# Nanobody substitutions at a helix and sheet surface of LAMTOR5

A binder at this site faced a mixed chemical problem: covering nonpolar side chains on a helix and neighbouring strands while accommodating the charged and polar groups around them. Burying hydrocarbon is generally favourable, but taking water away from a charge is costly unless a partner replaces it.

The target was late endosomal/lysosomal adaptor and MAPK and MTOR activator 5 (LAMTOR5) from sand flies (Phlebotominae): MDSNLETFCREILETPNTEGCLLANGQGLCIEAKGKVASPESSGILVALSEQAAKLEPNSNPPTVVLDYKDLTCFIQKHDSHTTAVYRRKK

The starting binder was a 116-residue nanobody: QLQLVESGGGLVQAGGSMRLSCAASGSISLYWLGWHRQAPGKQRELVAAISDSSTDYDDSVKGRFTISRDNTKNTVYLQMNSLKVEDTAVYYCARSIPFLGEPAYWGQGTQVTVSS

Structure prediction before any mutation:
């Protein structure tokens, strides 16, 4: 069991204003989801969004995708072998 | 809690080289790790950062400094070449997620002094 994967969402949720965290593998399988707003069923869509966004500038570092809702912001980051989504409460 | 321990600092003559190390007590995967520095009387500034897939450098060190990492040792390195007196500072290792602003964890710092 990869210890970083096990602790990632827990550490992220300790960050101020953080409501949820999701970790997915490169195939879109949810490895972990914590917090009420982070639905495991979203993992495939989150991964697809990050993969499509990276194609906009394929020679650049993968972008952070930001979904800006009224009271919540979702940050999606593509990594080499995983995708992360972090949900933060707006002030 | 995560601990970051810097080492490798010291005194070096201008034009010389030095390698800093930052050992993390936990895994560094999925995070950005970076080196910041603070010269006397100045604000702390980002020098170089590294993630799983990317590196970023301040313009003042580009071409002279190289950040790297070893995930199996949970360690990040800063290779500093062609050192200048203005590189004199306390160098801090930090772990962050870029979209959250300031890093959440900092090391104790290691002094780098470049003499002319």
């Amino acid at each position: 069991m990869d210890s970083n994967l096990e602790t990632f969402c827990r550490e992220i949720l300790e960050t101020p204003n953080t409501e949820g965290c999701l970790l997915a593998n490169g195939q879109g399988l949810c490895i972990e989801a914590k917090g009420k707003v982070a639905s495991p069923e979203s993992s495939g869509i989150l991964v697809a969004l990050s993969e499509q966004a990276a194609k906009l500038e394929p020679n650049s570092n993968p972008p952070t995708v930001v979904l800006d809702y009224k009271d919540l912001t979702c940050f999606i980051q593509k990594h080499d072998s995983h995708t992360t989504a972090v949900y933060r409460r707006k002030k | 809690q995560l601990q970051l321990v810097e080492s490798g600092g010291g005194l070096v003559q201008a034009g010389g080289s030095m390698r800093l190390s930052c050992a993390a007590s936990g895994s560094i995967s999925l995070y950005w790790l970076g080196w910041h520095r603070q010269a006397p009387g100045k604000q702390r500034e980002l020098v170089a950062a590294i993630s799983d897939s990317s590196t970023d450098y301040d313009d003042s060190v580009k071409g002279r400094f190289t950040i790297s990492r070893d995930n199996t040792k949970n360690t990040v390195y800063l290779q500093m070449n062609s050192l200048k007196v203005e590189d004199t500072a306390v160098y801090y290792c930090a772990r962050s997620i870029p979209f959250l602003g300031e890093p959440a964890y900092w090391g104790q710092g290691t002094q780098v002094t470049v003499s002319s």

Numbering runs sequentially along each chain, without an antibody scheme, and CDR1 to CDR3 are the binder's recognition loops. Each design was built from, and compared with, the best so far, called the parent sequence. All structures and outcomes were predicted computationally, and none was checked by experiment.

## S27T

Compared with the parent sequence, the binder carrying S27T showed about the same predicted affinity. Threonine still lay against target N4 and added a hydrogen bond to its backbone, while binder S29 lost its bond to N4. The two effects may have cancelled, and S27 was kept.

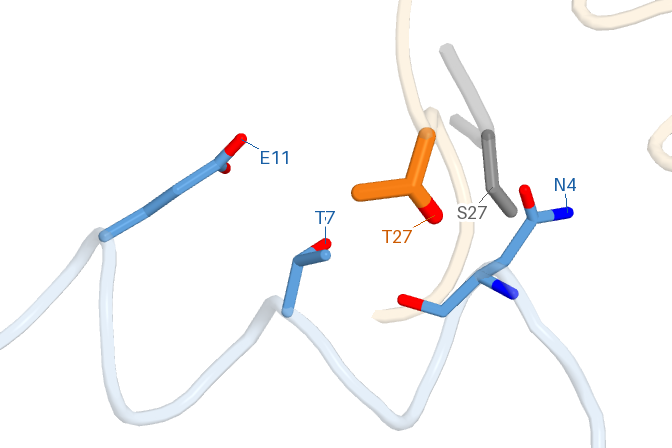
S27T beside target N4, T7 and E11, with the old side chain gray, the new one orange and target residues blue. Dashes in these pictures mark polar contacts in a single prediction; the discussion ignores those that don't recur across predictions.

## Y31W, S54V and R95Y

Together, Y31W, S54V and R95Y were predicted to destabilize binding. In the parent sequence, Y31 hydrogen-bonded to target E11, R95 formed a salt bridge with it, and S54 hydrogen-bonded to target N61. Disrupting these polar pairings was a plausible cause, but the design could not be placed reliably and was set aside.

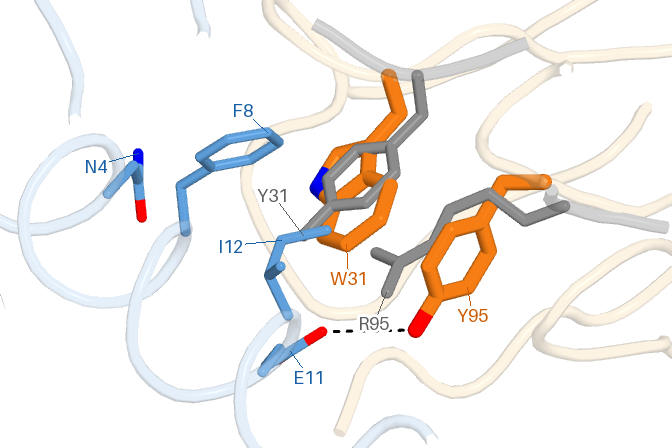
Y31W and R95Y with target N4, F8, E11 and I12.

## L30I and R95G

With L30I and R95G, the modelled binder appeared to hold the target less tightly. L30 had nestled against target L5, F8 and H79, and glycine could not replace the charge that R95 offered target E11. No dependable structure emerged, and the two effects could not be separated.

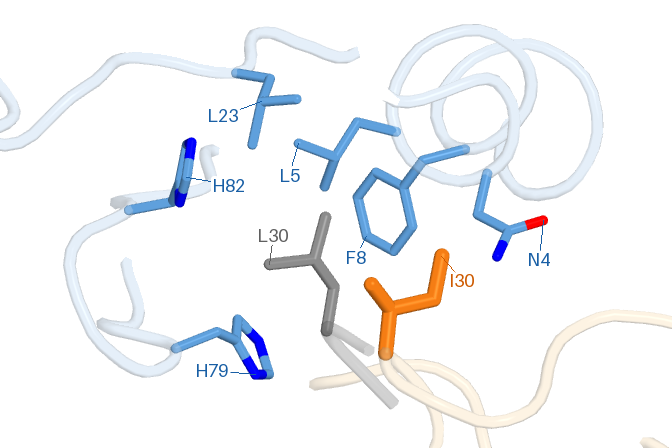
L30I among target L5, F8, L23 and H79.

## R95N and F99D

Against the parent sequence, R95N with F99D likely lost on predicted binding. Asparagine removed the positive charge facing target E11, while aspartate put a carboxylate where F99 had covered target F75 and V86. Either could have hurt, though the new geometry was uncertain.

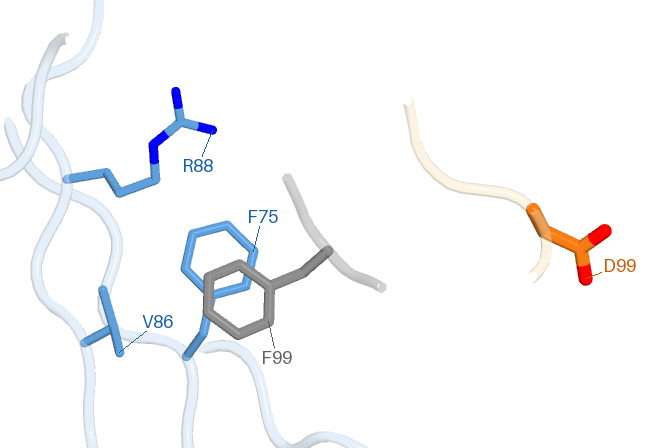
F99D laid onto the earlier design's pose, with target F75, V86 and R88.

## S54R

The model suggested that S54R left affinity higher than before. Serine had hydrogen-bonded to target N61, whereas arginine lay along target N61, P62 and H79 and formed a salt bridge with D80, despite the like charge of K78 nearby. The binder shifted, and its D52 and S53 gained hydrogen bonds to target D80. Better engagement of these loops probably explained the gain, and S54R entered the parent sequence.

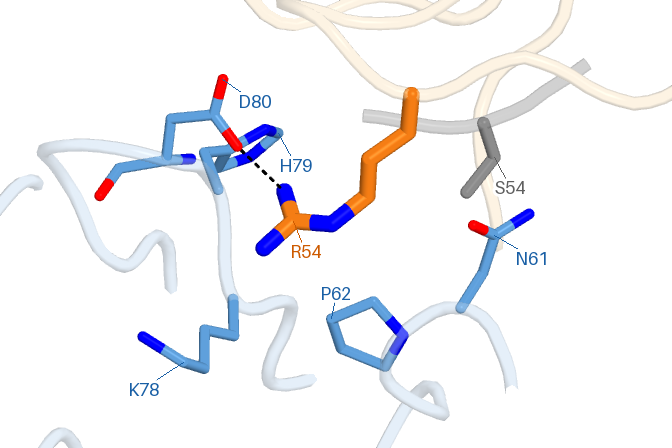
S54R with target N61, P62, K78, H79 and D80.

## S29L, D56K and F99A

Following S29L, D56K and F99A, the binder was expected to bind far less tightly. S29 had touched target N4, and D56 had only grazed target N61, but F99 had covered target T15, F75, V86 and R88. Removal of that ring was the most obvious suspect, although no trustworthy pose was available to support this.

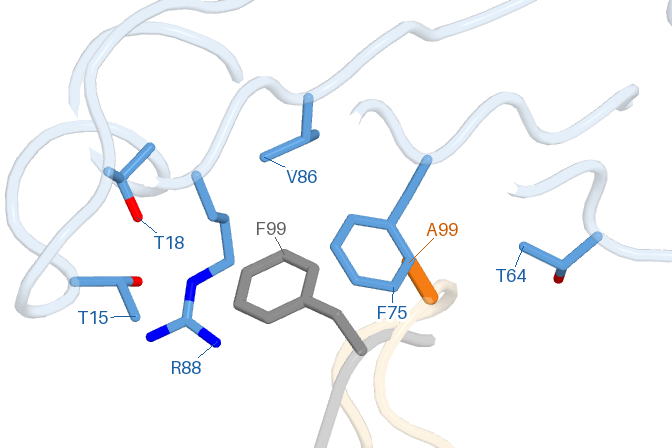
F99A laid onto the earlier design's pose, with target T15, F75, V86 and R88.

## Y31D, D52G and F99Y

Relative to the parent sequence, the design carrying Y31D, D52G and F99Y showed a large loss of computed affinity. Its placement was unresolved. Aspartate at 31 may have repelled target E11, glycine removed a side chain that had met target H79 and D80, and tyrosine brought a hydroxyl to a largely nonpolar patch. None could be blamed alone.

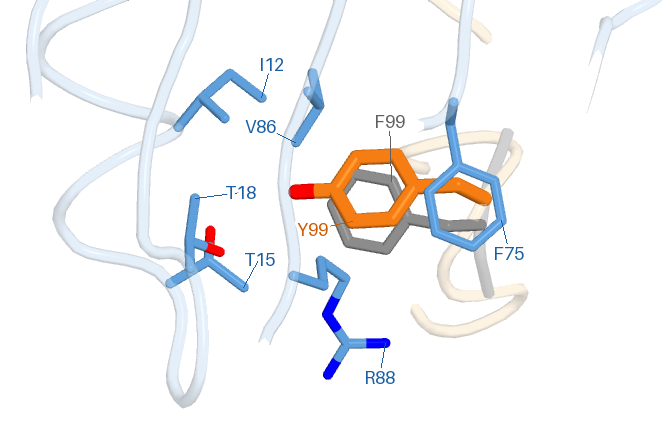
F99Y with target I12, T15, F75, V86 and R88.

## S29Q and F99W

The pair S29Q and F99W was predicted to stabilize binding greatly. Q29 reached target L5 as well as N4, and W99 added target I12 to the phenylalanine's contacts. Binder P98 also settled against target I12 and V86, while S27 replaced Y31 in hydrogen bonding to target E11. The larger side chains probably buried more surface, though their shares were unknown. Both were carried forward.

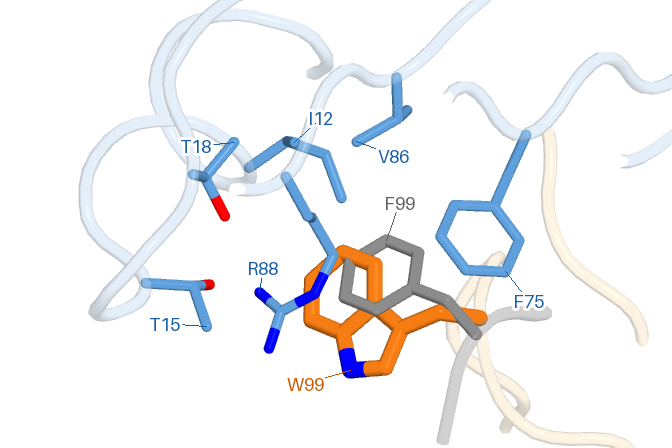
F99W with target I12, T15, F75, V86 and R88.

## I28T and D52N

With I28T and D52N, the binder appeared far weaker in the prediction. Position 28 only brushed target N4 before and after. N52 stayed against target H79 and D80 but lost aspartate's hydrogen bond to the D80 backbone, and binder R54 lost its salt bridge. This suggested that the carboxylate helped organize the loop contact, even beside another acid.

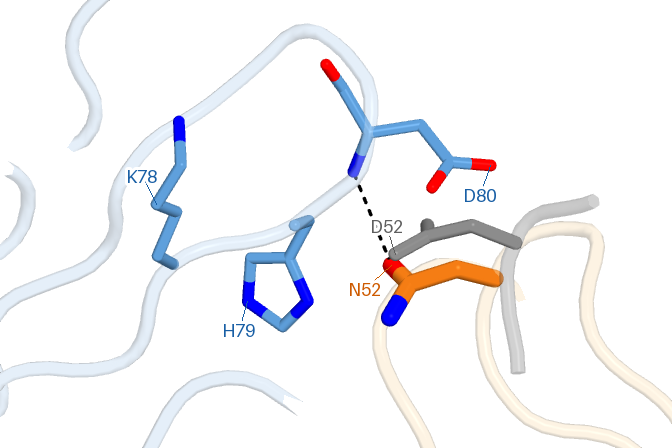
D52N with target K78, H79 and D80.

## Q29S and W99V

Set against the parent sequence, Q29S with W99V lost heavily on predicted binding. Serine gave up target L5 and scarcely reached N4. In a shifted pose, V99 kept target F75 and V86 and met Q77 and T84, but left I12, T15 and R88. Valine seemed too small to span both sheet and helix.

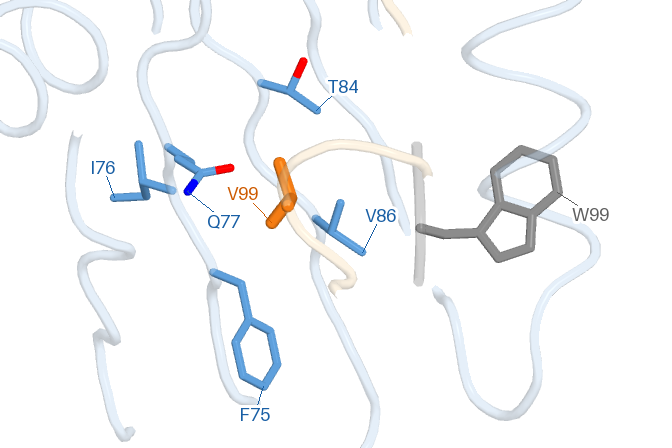
W99V with target F75, Q77, T84 and V86, the old binder laid onto the new pose.

## L30D

The model put affinity far lower after L30D and gave no reliable placement. Leucine had rested against target L5, F8 and H79. Aspartate is similar in size but charged, so the cost of removing its water in this largely nonpolar pocket was the likely cause. As a lone substitution, it tied the loss directly to position 30.

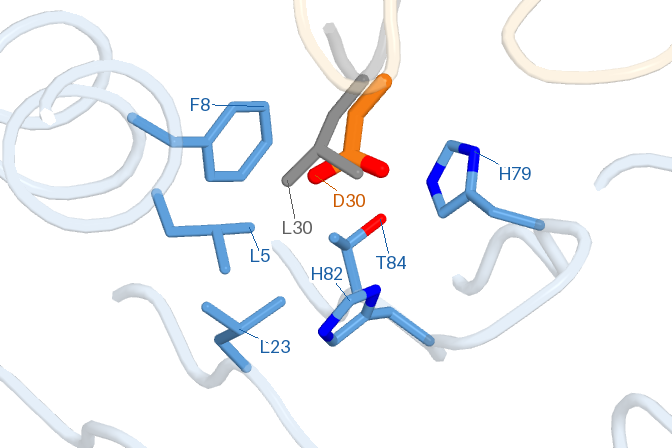
L30D laid onto the earlier design's pose, with target L5, F8, L23 and H79.

## G26R, S27N and R54M

After G26R, S27N and R54M, much looser binding was expected. R26 gained a salt bridge with target E11, while N27 touched target N4 instead of bonding to E11. M54 met target N61 but lacked arginine's contacts with P62 and D80, and the binder shifted. The new ion pair apparently could not repay what was lost.

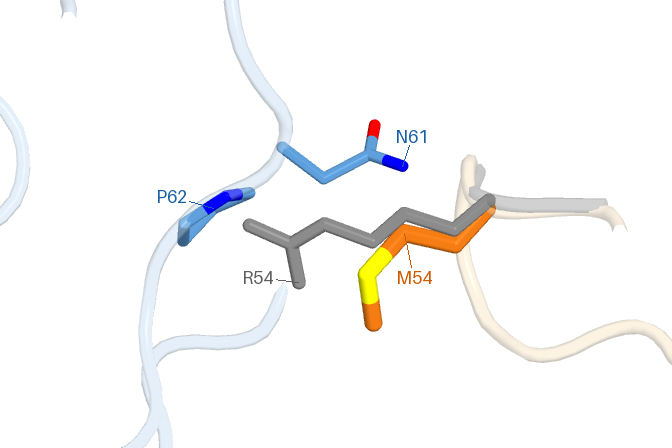
R54M with target N61 and P62, the old binder laid onto the new pose.

## S51V, G101P and P103N

Compared with the parent sequence, the binder carrying S51V, G101P and P103N gained predicted affinity. None of these positions had contacted the target consistently. Now N103 hydrogen-bonded to target T15, V51 skimmed target H79, and P101 still made no lasting contact. Binder W32 also gained target Q77 and H79, and Y31 recovered its bond to target E11 as S27 lost its own. The benefit may have been partly indirect, perhaps through proline stiffening CDR3. All three joined the parent sequence.

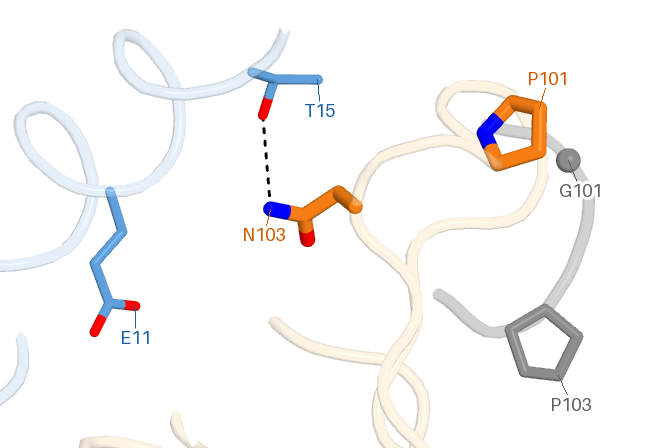
P103N and G101P with target E11 and T15, the old binder laid onto the new pose.

## L30I

On its own, L30I was computed to be destabilizing for binding. Isoleucine met the same target residues, L5, F8 and H79, although binder S27 lost a hydrogen bond to target N4. The contacts explained little, but branching nearer the backbone may have fitted the pocket less well.

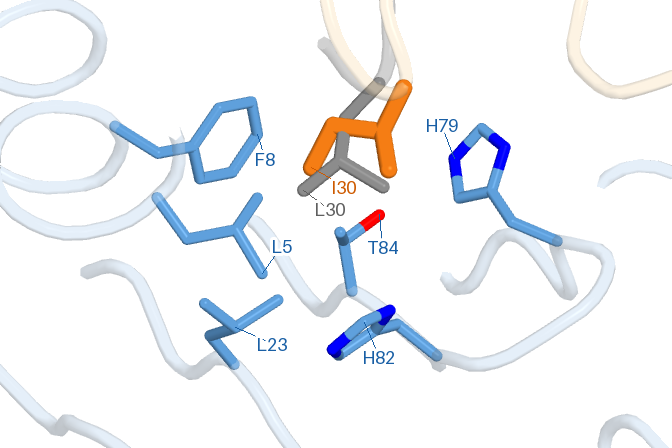
L30I with target L5, F8, L23, H79, H82 and T84.

## W32I and R54S

With W32I and R54S, the modelled binder appeared to bind less tightly. I32 no longer reached target Q77 and H79, and S54 exchanged arginine's packing against target N61 and P62 for a hydrogen bond to N61. The result agreed with the earlier preference for arginine, leaving the contribution of W32 uncertain.

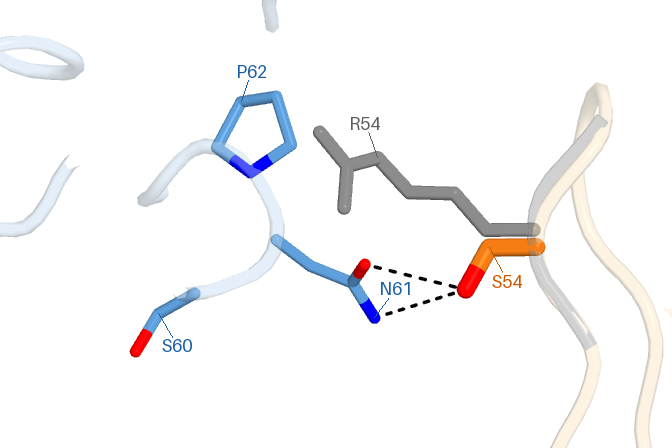
R54S with target S60, N61 and P62.

## W99V and L100E

W99V with L100E likely lost to the parent sequence, and by a wide predicted margin. W99 had contacted target T64, F75 and V86 and hydrogen-bonded to Q77, whereas valine retained only F75. E100 formed a salt bridge with target R88 but surrendered leucine's contacts with target I12 and T15. Charge pairing seemed a poor exchange for so much packing.

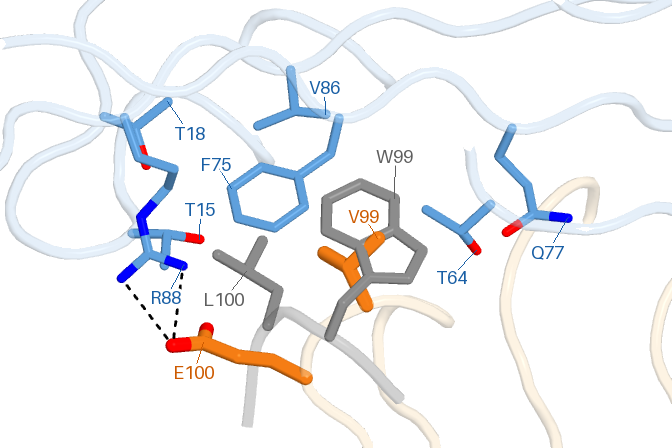
W99V and L100E with target T15, T64, F75, Q77, V86 and R88.

## D52K

The model suggested that D52K left affinity far lower. Lysine might have seemed a natural partner for target D80, yet it merely lay against it, without a salt bridge. Aspartate's hydrogen bonds to target H79 and the D80 backbone disappeared, as did a bond from the binder's S53 backbone. Accepting hydrogen bonds probably mattered more here than matching charges.

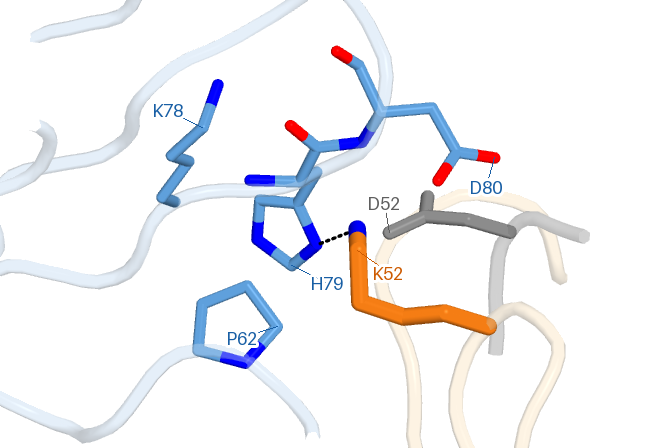
D52K with target P62, K78, H79 and D80.

## Y31G

Following Y31G, the binder was expected to bind far less tightly. Tyrosine had laid its ring against target F8 and hydrogen-bonded to E11. Glycine did neither, and binder I97 also lost touch with F8. Tyrosine probably suited this spot because it served both an aromatic and an acidic neighbour.

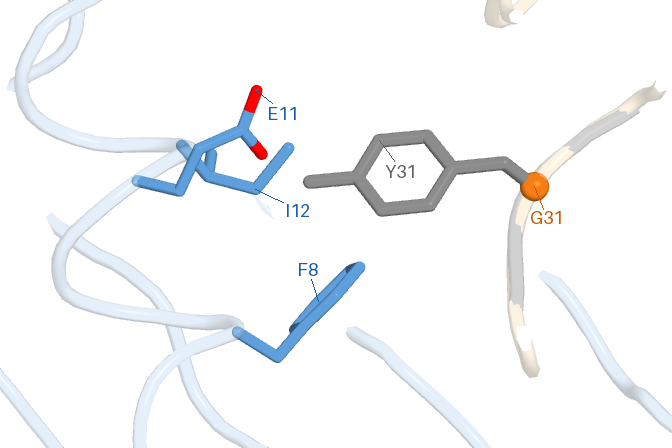
Y31G with target F8, E11 and I12.

## The best design and what the predictions favored

The best design carried S29Q, S51V, S54R, F99W, G101P and P103N, and its predicted binding was far better than that of the starting binder.

Its sequence was: QLQLVESGGGLVQAGGSMRLSCAASGSIQLYWLGWHRQAPGKQRELVAAIVDSRTDYDDSVKGRFTISRDNTKNTVYLQMNSLKVEDTAVYYCARSIPWLPENAYWGQGTQVTVSS

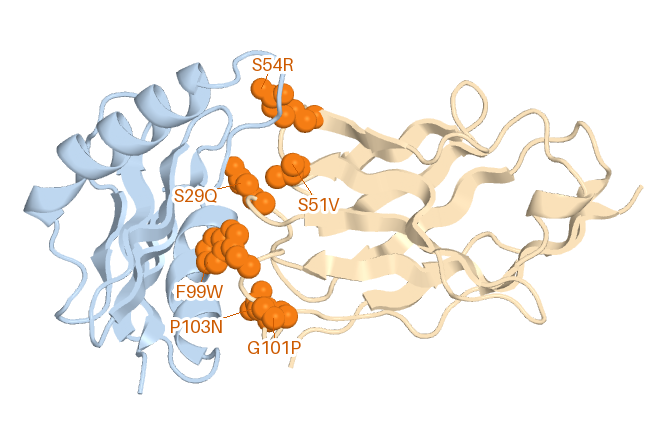
The final complex, with the target pale blue, the binder pale orange and side chains that differ from the start as orange spheres.

Along the target's helix, the predictions favored leucine at binder position 30, over both aspartate and isoleucine, and tyrosine at 31 against target F8 and E11. Binder R95 paired with E11 too, although it was never changed alone. At the target's loops, they favored aspartate at 52 to accept hydrogen bonds and a long arginine at 54.

Over the sheet, the favored designs placed a large aromatic residue, W99, on target F75 and V86. In the best design, binder W32 and L100 extended the packing and N103 bonded to target T15, though support for all four came from combined substitutions. The predictions argued against putting acids on the nonpolar patches, shrinking the aromatic side chains, and giving up packing or hydrogen bonds merely to place opposite charges together.